User: A phenylalanine on one of the target's helices lies among several binder side chains. What surrounds it?

Reply: The target is the bacterial putative esterase Rv1847, and the site combines that helix with a strand and nearby loops. Every structure and outcome here is a model's prediction, untested by experiment.

User: Here is the target: MQPSPDSPAPLNVTVPFDSELGLQFTELGPDGARAQLDVRPKLLQLTGVVHGGVYCAMIESIASMAAFAWLNSHGEGGSVVGVNNNTDFVRSISSGMVYGTAEPLHRGRRQQLWLVTITDDTDRVVARGQVRLQNLEARP

And the starting 76-residue minibinder: SELEEAIENYKNPKLVKEAVRKYGISQALVIKDKGKYKLLVNEFGRYRIRAAYDTKEEAVEVSSAFKEAIKEVKAE

Predicted starting complex, target first:
Amino acid sequence: MQPSPDSPAPLNVTVPFDSELGLQFTELGPDGARAQLDVRPKLLQLTGVVHGGVYCAMIESIASMAAFAWLNSHGEGGSVVGVNNNTDFVRSISSGMVYGTAEPLHRGRRQQLWLVTITDDTDRVVARGQVRLQNLEARP
Amino acid sequence: SELEEAIENYKNPKLVKEAVRKYGISQALVIKDKGKYKLLVNEFGRYRIRAAYDTKEEAVEVSSAFKEAIKEVKAE
């Protein structure tokens, strides 16, 4: 039996810090983004669970790329910069895959607010955060 | 345009590198919008949508050709 034609394949989205984390985007567009990360031993904190900062970084990147995609799917375009990241850590894990999904809460002229949910292999939430981003108009 | 030609003929590295130099291209990305995979290209610091494809695979092939050309032009 062949795999489903809808199986997610990685996108060629290359962000230097994301590459160091092992974060891979599988969907990216103006209405949302999806990414995945394999938990490697280097991502663990002192007592052997994923460092909370990993989730903060994932949430920041996934939200920022979704916001970027939305801003640049229109004629004006530009860049985005994060101005607040409020992340809650819900479950501890030590291995396996984690998946991030961004959905928009607000996409305005000046700012955007995105909700990112990080789940494990059993679709349980391990972290969730809201990221507020400032739209920056393309330079003259 | 020379950029449109390079996009249509992305498997020709010479054409893609010439477009990268001429249009100051520093990045190429793929986004999914309205059922299409669109090529987003940074030209002299501004992102513009330059092509749309029915499949993720084709869009990624094109963006990857530009990413490789960008790397090679930077190495000159």
């Amino acid at each position: 039996m062949q795999p489903s034609p809808d199986s997610p394949a990685p996108l060629n989205v290359t962000v230097p810090f994301d590459s160091e984390l092992g974060l891979q985007f599988t969907e990216l567009g103006p209405d949302g983004a999806r990414a995945q990360l394999d938990v490697r031993p280097k991502l663990l904190q002192l007592t052997g669970v994923v460092h909370g900062g990993v989730y903060c970084a994932m949430i920041e990147s996934i939200a920022s790329m979704a916001a970027f995609a939305w801003l640049n799917s229109h004629g004006e375009g530009g860049s985005v910069v994060g101005v607040n990241n409020n992340t809650d850590f819900v479950r501890s894990i030590s291995s396996g895959m984690v998946y991030g999904t961004a959905e928009p809460l607000h996409r305005g002229r000046r700012q955007q607010l995105w909700l990112v949910t990080i789940t494990d292999d059993t679709d349980r939430v391990v972290a969730r955060g809201q990221v507020r981003l400032q739209n920056l108009e393309a330079r003259p | 345009s020379e950029l449109e030609e390079a996009i249509e003929n992305y498997k020709n590295p010479k054409l893609v590198k010439e477009a990268v130099r001429k249009y100051g291209i520093s990045q190429a990305l793929v986004i999914k919008d309205k059922g299409k995979y669109k090529l987003l290209v940074n030209e002299f610091g501004r992102y513009r949508i330059r092509a749309a494809y029915d499949t993720k695979e084709e869009a990624v092939e094109v963006s990857s050709a530009f990413k490789e050309a960008i790397k090679e032009v930077k190495a000159e």

How do they meet?

Reply: Binder Leu29, Leu40 and Tyr47 pack on that phenylalanine, target Phe68. The binder's first strand hydrogen-bonds to target Leu28, backbone to backbone, while its third helix lies against the loop carrying target Leu11 and Asn12. This design is the current lead.

User: Is the R46L mutant a stronger or weaker binder?

Reply: Far weaker, as predicted. Binder Arg46, on the third strand, only grazes target Ala138 and Arg139, yet leucine leaves the complex without a reliable pose. Such light contacts don't explain the drop.

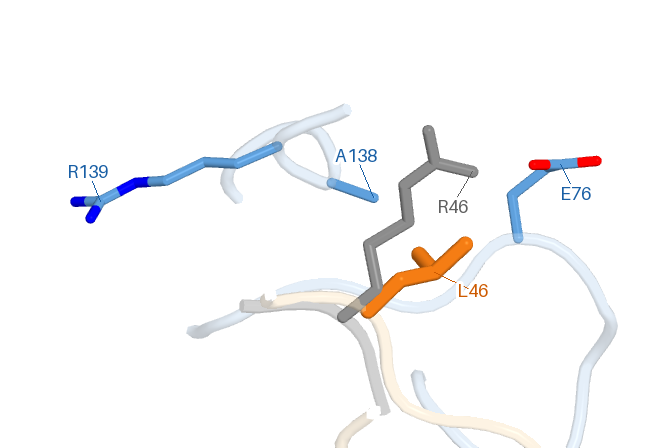
R46L near target Glu76, Ala138 and Arg139, with the old side chain gray, the new one orange and target residues blue. Here and below, any dashes link polar atoms that lie close in one sampled model; a bond that most other predictions lack is treated as absent in the text.

User: Is L40K favourable for binding?

Reply: No, it is predicted to be very unfavourable. Binder Leu40, on the second strand, rests on target Phe68, and with lysine no dependable pose emerges. A charged group is probably costly beside that nonpolar ring.

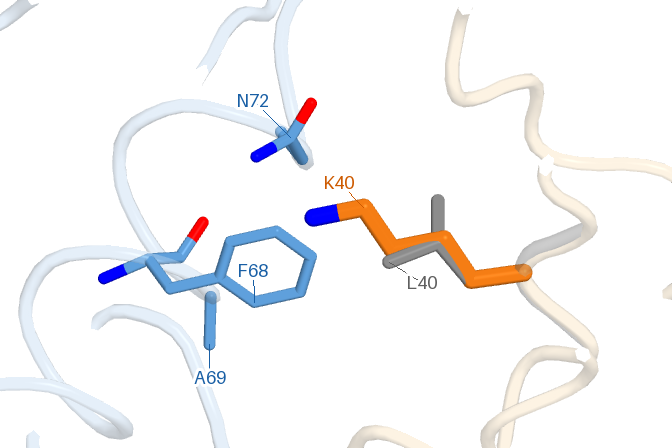
L40K, laid onto the earlier design's pose, near target Phe68, Ala69 and Asn72.

User: True or false: K56N changes binding very little.

Reply: False; predicted binding deteriorates. From the third helix, binder Lys56 hydrogen-bonds to the backbone of target Ala9 and Thr26, packs on Leu11 and forms a salt bridge with Glu27. Asparagine, shorter and uncharged, merely brushes target Ala9, Pro10 and Leu11. A new hydrogen bond from binder Ser63 to target Asn12 apparently cannot compensate.

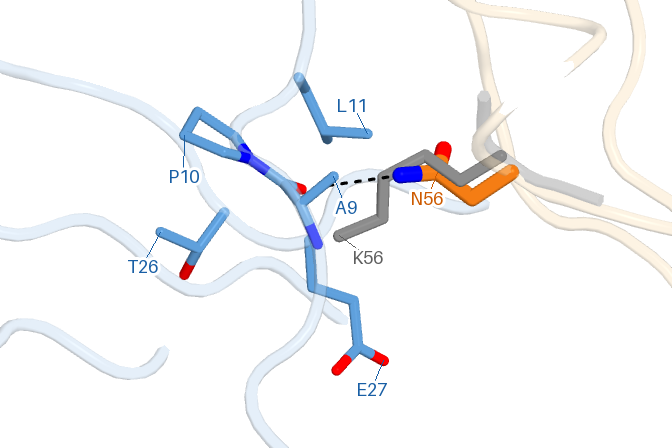
K56N near target Ala9, Leu11, Thr26 and Glu27.

User: Does K67I improve binding?

Reply: Yes, predicted binding improves, and this mutant becomes the current lead. Both side chains pack on target Asn12 from the binder's third helix, while binder Ile49 loses contact with target Ser73. The contacts don't account for the gain, though a compact, uncharged side chain may sit more comfortably on this loop.

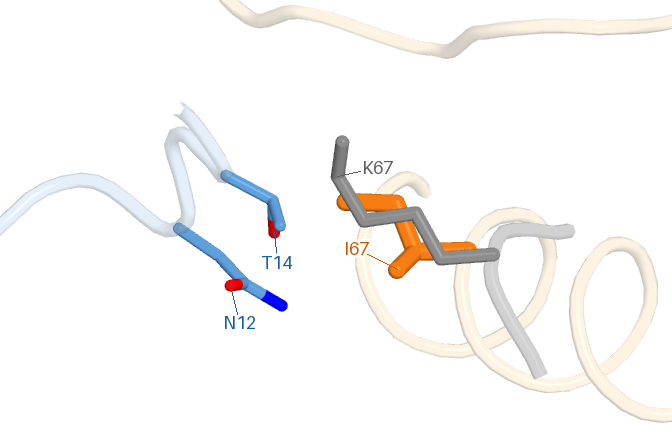
K67I near target Asn12 and Thr14.

User: Can I add K56M without losing binding?

Reply: No, binding is expected to drop. Methionine packs on target Ala9 and Leu11 but forfeits lysine's Glu27 salt bridge and its backbone hydrogen bonds, here to Ser7, Ala9 and Thr26. Binder Ile49 regains target Ser73, but binder Val30 and Val60 lose target Leu11, and binder Tyr37 loses its hydrogen bond to target Glu27. Length without the charged tip seems insufficient.

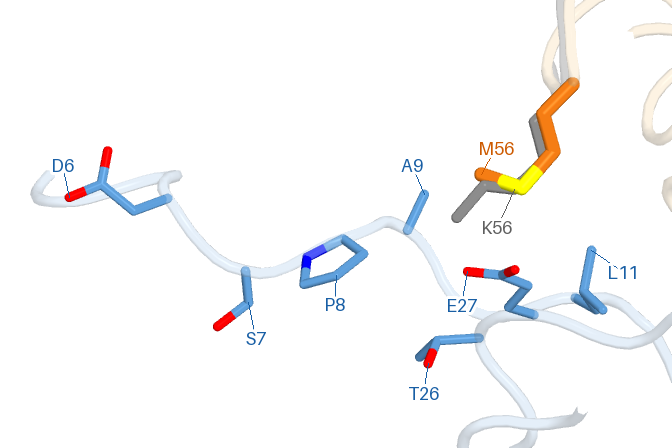
K56M near target Ser7, Ala9, Leu11, Thr26 and Glu27.

User: Is Q27Y/R46Q stronger or weaker than the current lead?

Reply: Neither; it is predicted to be about on par, so the lead stays. On the binder's first strand, Tyr27 packs on target Thr14, which glutamine hardly reached. Binder Gln46 rests on target Pro140, giving up the salt bridge arginine makes with target Glu76 in this lead. The Tyr37 hydrogen bond to target Glu27 also goes. Gains and losses may cancel.

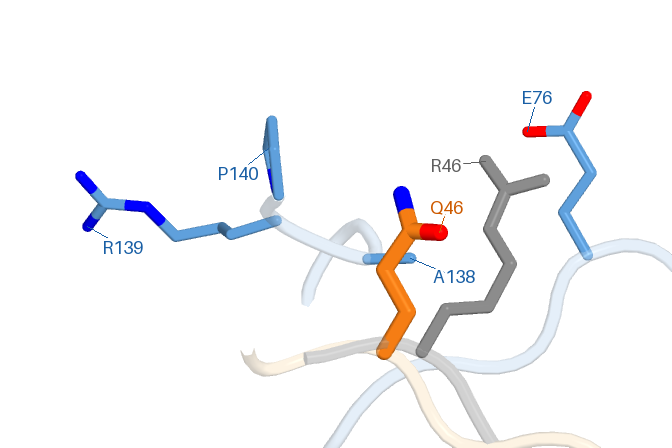
R46Q near target Glu76, Arg139 and Pro140.

User: Would L40I/I67T be a favourable change?

Reply: No, the prediction is strongly unfavourable. Binder Ile40 loses leucine's packing on target Phe68 and just grazes Asn72. Binder Thr67, smaller and more polar than isoleucine, only skims target Asn12 and Thr14. Binder Ile31 gains target Ala69, but Tyr37 loses its bond to target Glu27. Two patches loosen together, so neither replacement takes the blame alone.

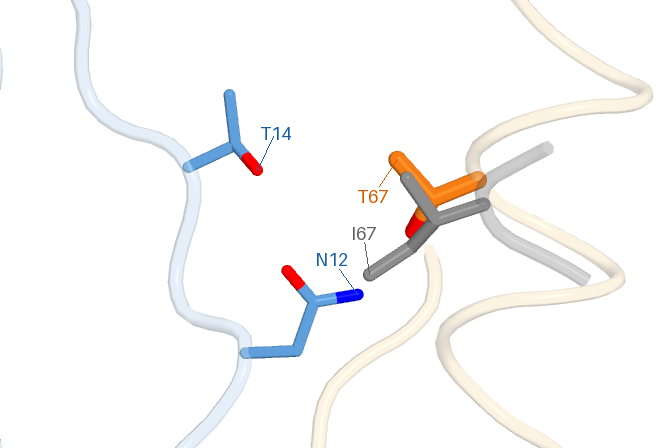
I67T near target Asn12 and Thr14.

User: True or false: E4K/Y47M makes little difference.

Reply: False; modelled binding improves, making this the current lead. Position 4, on the binder's first helix, has no lasting target contact either way. On the third strand, binder Met47 packs on target Phe68 and Asn72, as tyrosine did. Binder Leu29 gains target Leu28 and Met65, and binder Ile31 gains target Ala69. Flexible methionine may let the sheet settle closer, although its effect isn't separated from that of E4K.

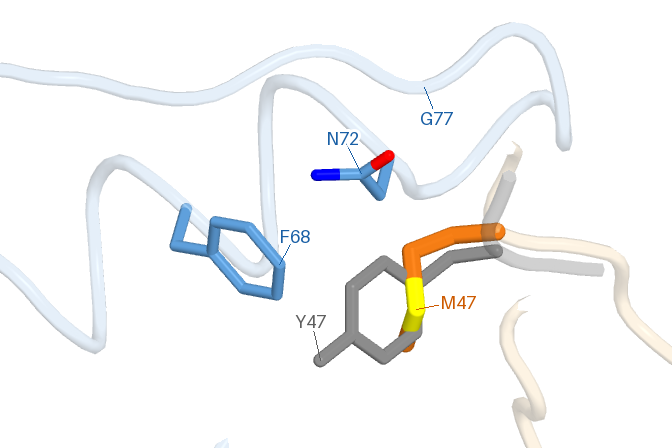
Y47M near target Phe68, Asn72 and Gly77.

User: Does S64E/I67V bind better than the current lead?

Reply: No, predicted binding declines sharply. On the third helix, binder Ser64 hydrogen-bonds to target Asn12, whereas glutamate only packs there. Binder Ile67 covers target Asn12 and Thr14, while valine scarcely reaches Asn12. Binder Leu29 also loses target Leu28, Met65 and Phe68, suggesting that the disturbance spreads to the sheet.

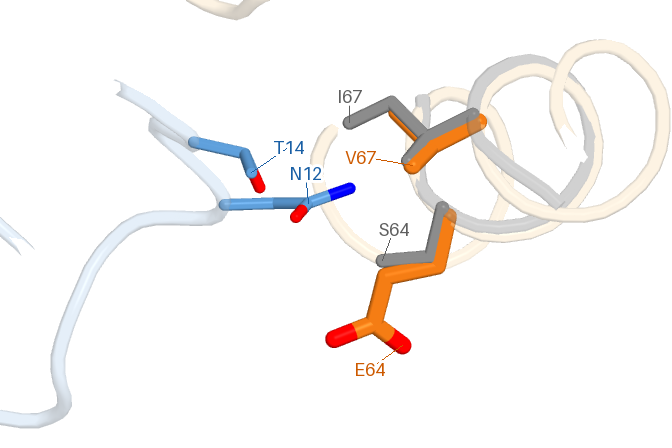
S64E/I67V near target Asn12 and Thr14.

User: Can I order I31H/L40F without worrying about binding?

Reply: No, a steep drop is predicted. In the current lead, binder Ile31 packs on target Leu28, Ala69 and Ser73, and binder Leu40 lightly touches target Asn72. The mutant has no trustworthy pose. Two rings may crowd this space, or histidine may be too polar for it.

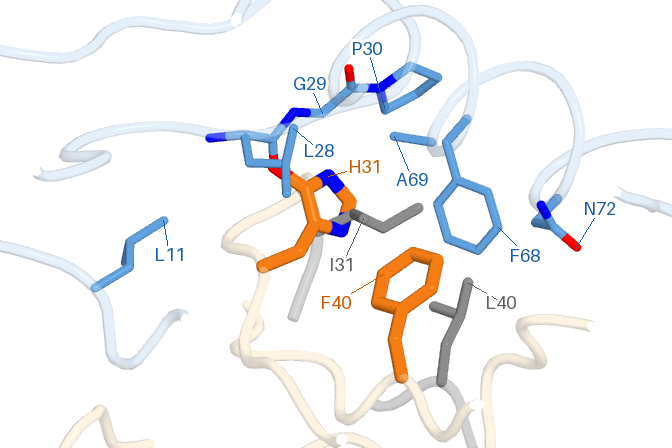
I31H/L40F near target Leu28, Phe68, Ala69 and Asn72.

User: Is L40I/R48D stronger or weaker?

Reply: Much weaker, by prediction. Binder Ile40 does pack on target Phe68 here, where leucine only brushed Asn72. On the third strand, Asp48 loses arginine's faint contact with target Gly75. Binder Leu29, Ile31 and Met47 lose target Leu28, Ser73 and Asn72, respectively. Either the branching or the charge reversal could unsettle the sheet.

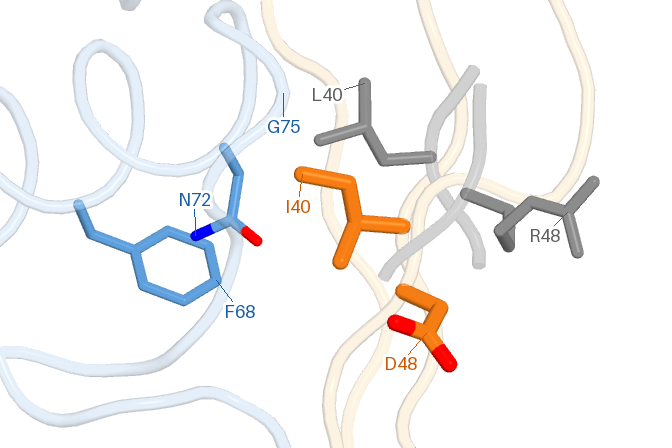
L40I/R48D near target Phe68, Asn72 and Gly75.

User: Does R46Q/I49V favour binding?

Reply: No, it is computed to be unfavourable. Binder Arg46 grazes target Arg139 and binder Ile49 packs on target His74, but neither replacement holds a consistent contact. Binder Ile31 also loses target Ala69 and Ser73. R46Q was tolerated alongside Q27Y, which casts suspicion on the shorter valine, though the backgrounds differ.

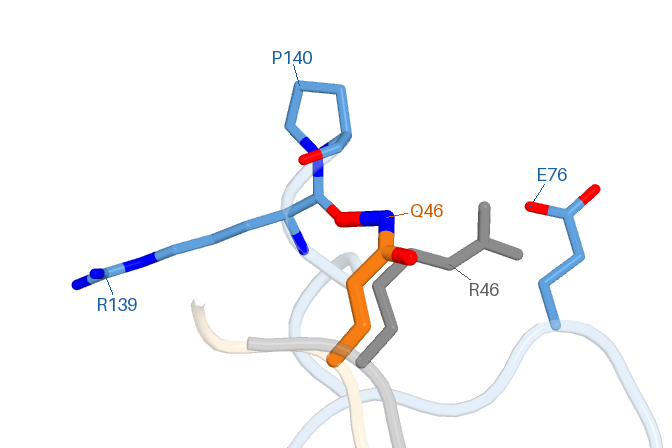
R46Q near target Glu76, Arg139 and Pro140.

User: True or false: K32F/N42S barely alters binding.

Reply: False; predicted binding improves, and this becomes the current lead. Binder Phe32 keeps lysine's hydrogen bond to target Leu28, which uses only backbone atoms. Position 42, on the second strand, has no stable target contact before or after. The contacts leave the gain unexplained, and neither replacement can be credited alone.

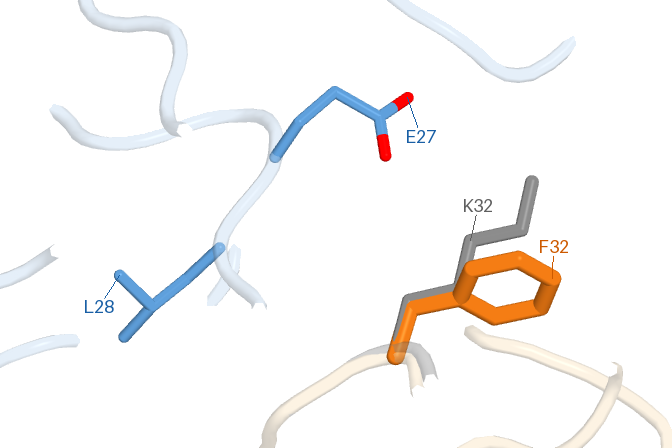
K32F near target Glu27 and Leu28.

User: On this lead, does K56M improve binding?

Reply: No, computed binding falls a long way. Methionine keeps only the packing on target Leu11, losing lysine's Glu27 salt bridge, its packing on Ala9 and its hydrogen bonds to the Ala9 and Thr26 backbone. Again, the charged amino group appears to matter.

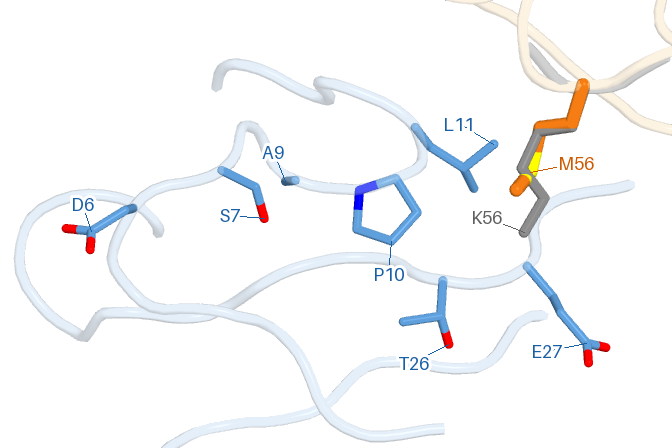
K56M near target Ala9, Leu11, Thr26 and Glu27.

User: Can I make I31V/D33A and keep binding?

Reply: No, a large loss is expected. Binder Val31 still meets target Leu28 but, one carbon smaller than isoleucine, loses Ala69. Further along the strand, Ala33 packs on target Pro30 as aspartate did. Binder Arg46 also loses a hydrogen bond to the backbone of target Arg139. Thinner packing may contribute, but the replacements aren't separated.

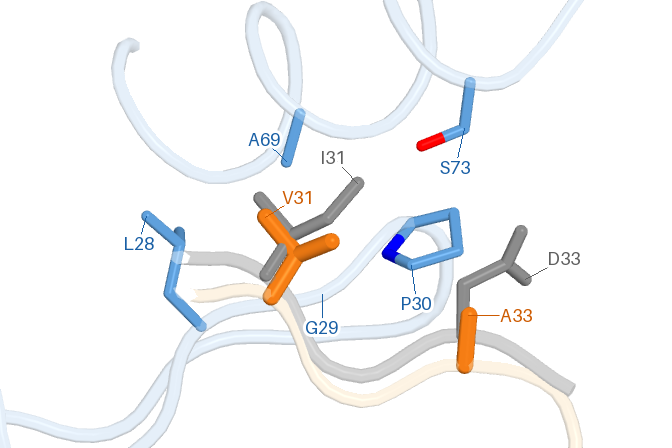
I31V/D33A near target Leu28, Pro30 and Ala69.

User: Is L40H/S63R stronger or weaker than the current lead?

Reply: Far weaker in the prediction, with no convincing pose. Binder Leu40 and Ser63 only skim target Asn72 and Leu11, respectively, so lost contacts explain little. Histidine may bring polarity too near the nonpolar patch, or arginine may crowd the loop.

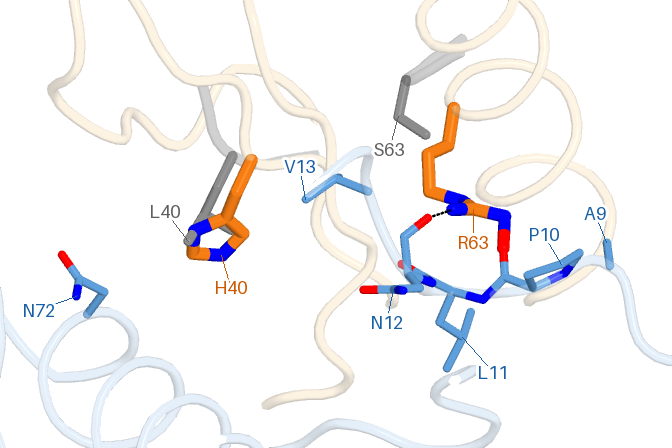
L40H/S63R near target Leu11, Asn12 and Asn72.

User: Is L29A/D33K a favourable change?

Reply: No, it is modelled as highly unfavourable, and no reliable pose remains. Binder Leu29 packs among target Val13, Leu28, Met65 and Phe68, so alanine would probably leave a cavity. Lysine also reverses the binder's charge beside target Pro30, where Asp33 packs, and may share the blame.

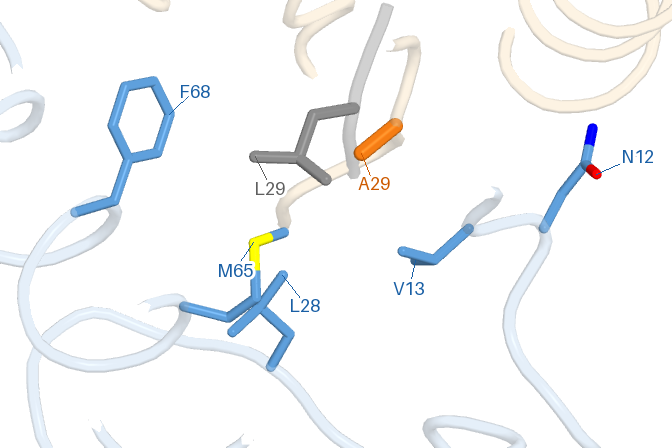
L29A near target Val13, Leu28, Met65 and Phe68.

User: Which design comes out best overall?

Reply: The one carrying E4K/K32F/N42S/Y47M/K67I. It is predicted to bind far better than the start, with a confidently modelled interface.

Its sequence is: SELKEAIENYKNPKLVKEAVRKYGISQALVIFDKGKYKLLVSEFGRMRIRAAYDTKEEAVEVSSAFIEAIKEVKAE

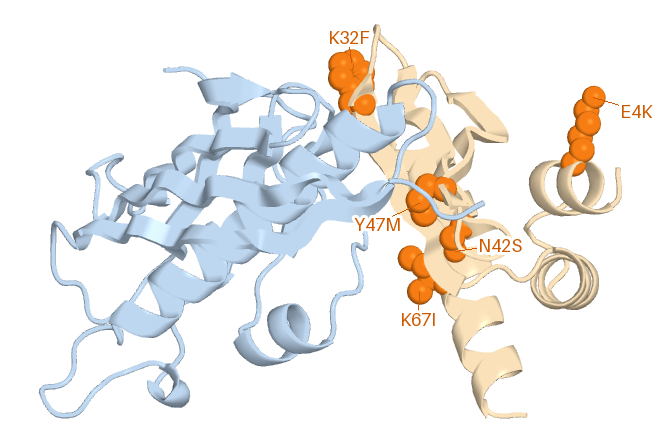
The final complex, with the target pale blue, the binder pale orange and side chains that differ from the start as orange spheres.

User: So what does this target want from a binder?

Reply: The predictions favour a nonpolar sheet face, with binder Leu29 among target Val13, Leu28, Met65 and Phe68, Ile31 on Leu28 and Ala69, and Met47 on Phe68 and Asn72. Binder position 32 supplies a backbone hydrogen bond to target Leu28, with Asp33 resting on target Pro30 and Arg46 reaching target Arg139 and Pro140.

On the binder's helix, they favour a long, positive side chain at 56: lysine links target Glu27 with the Ala9 and Thr26 backbone. Binder Val60 joins Val30 on target Leu11, small polar Ser64 hydrogen-bonds to target Asn12, and nonpolar Ile67 covers Asn12 and Thr14.

They disfavour uncharged replacements at 56, leucine at 46 and lysine at 40, where every mutant lacking leucine fares much worse. Shrinking binder positions 29, 31, 49 or 67 also looks risky, though that evidence comes only from paired replacements.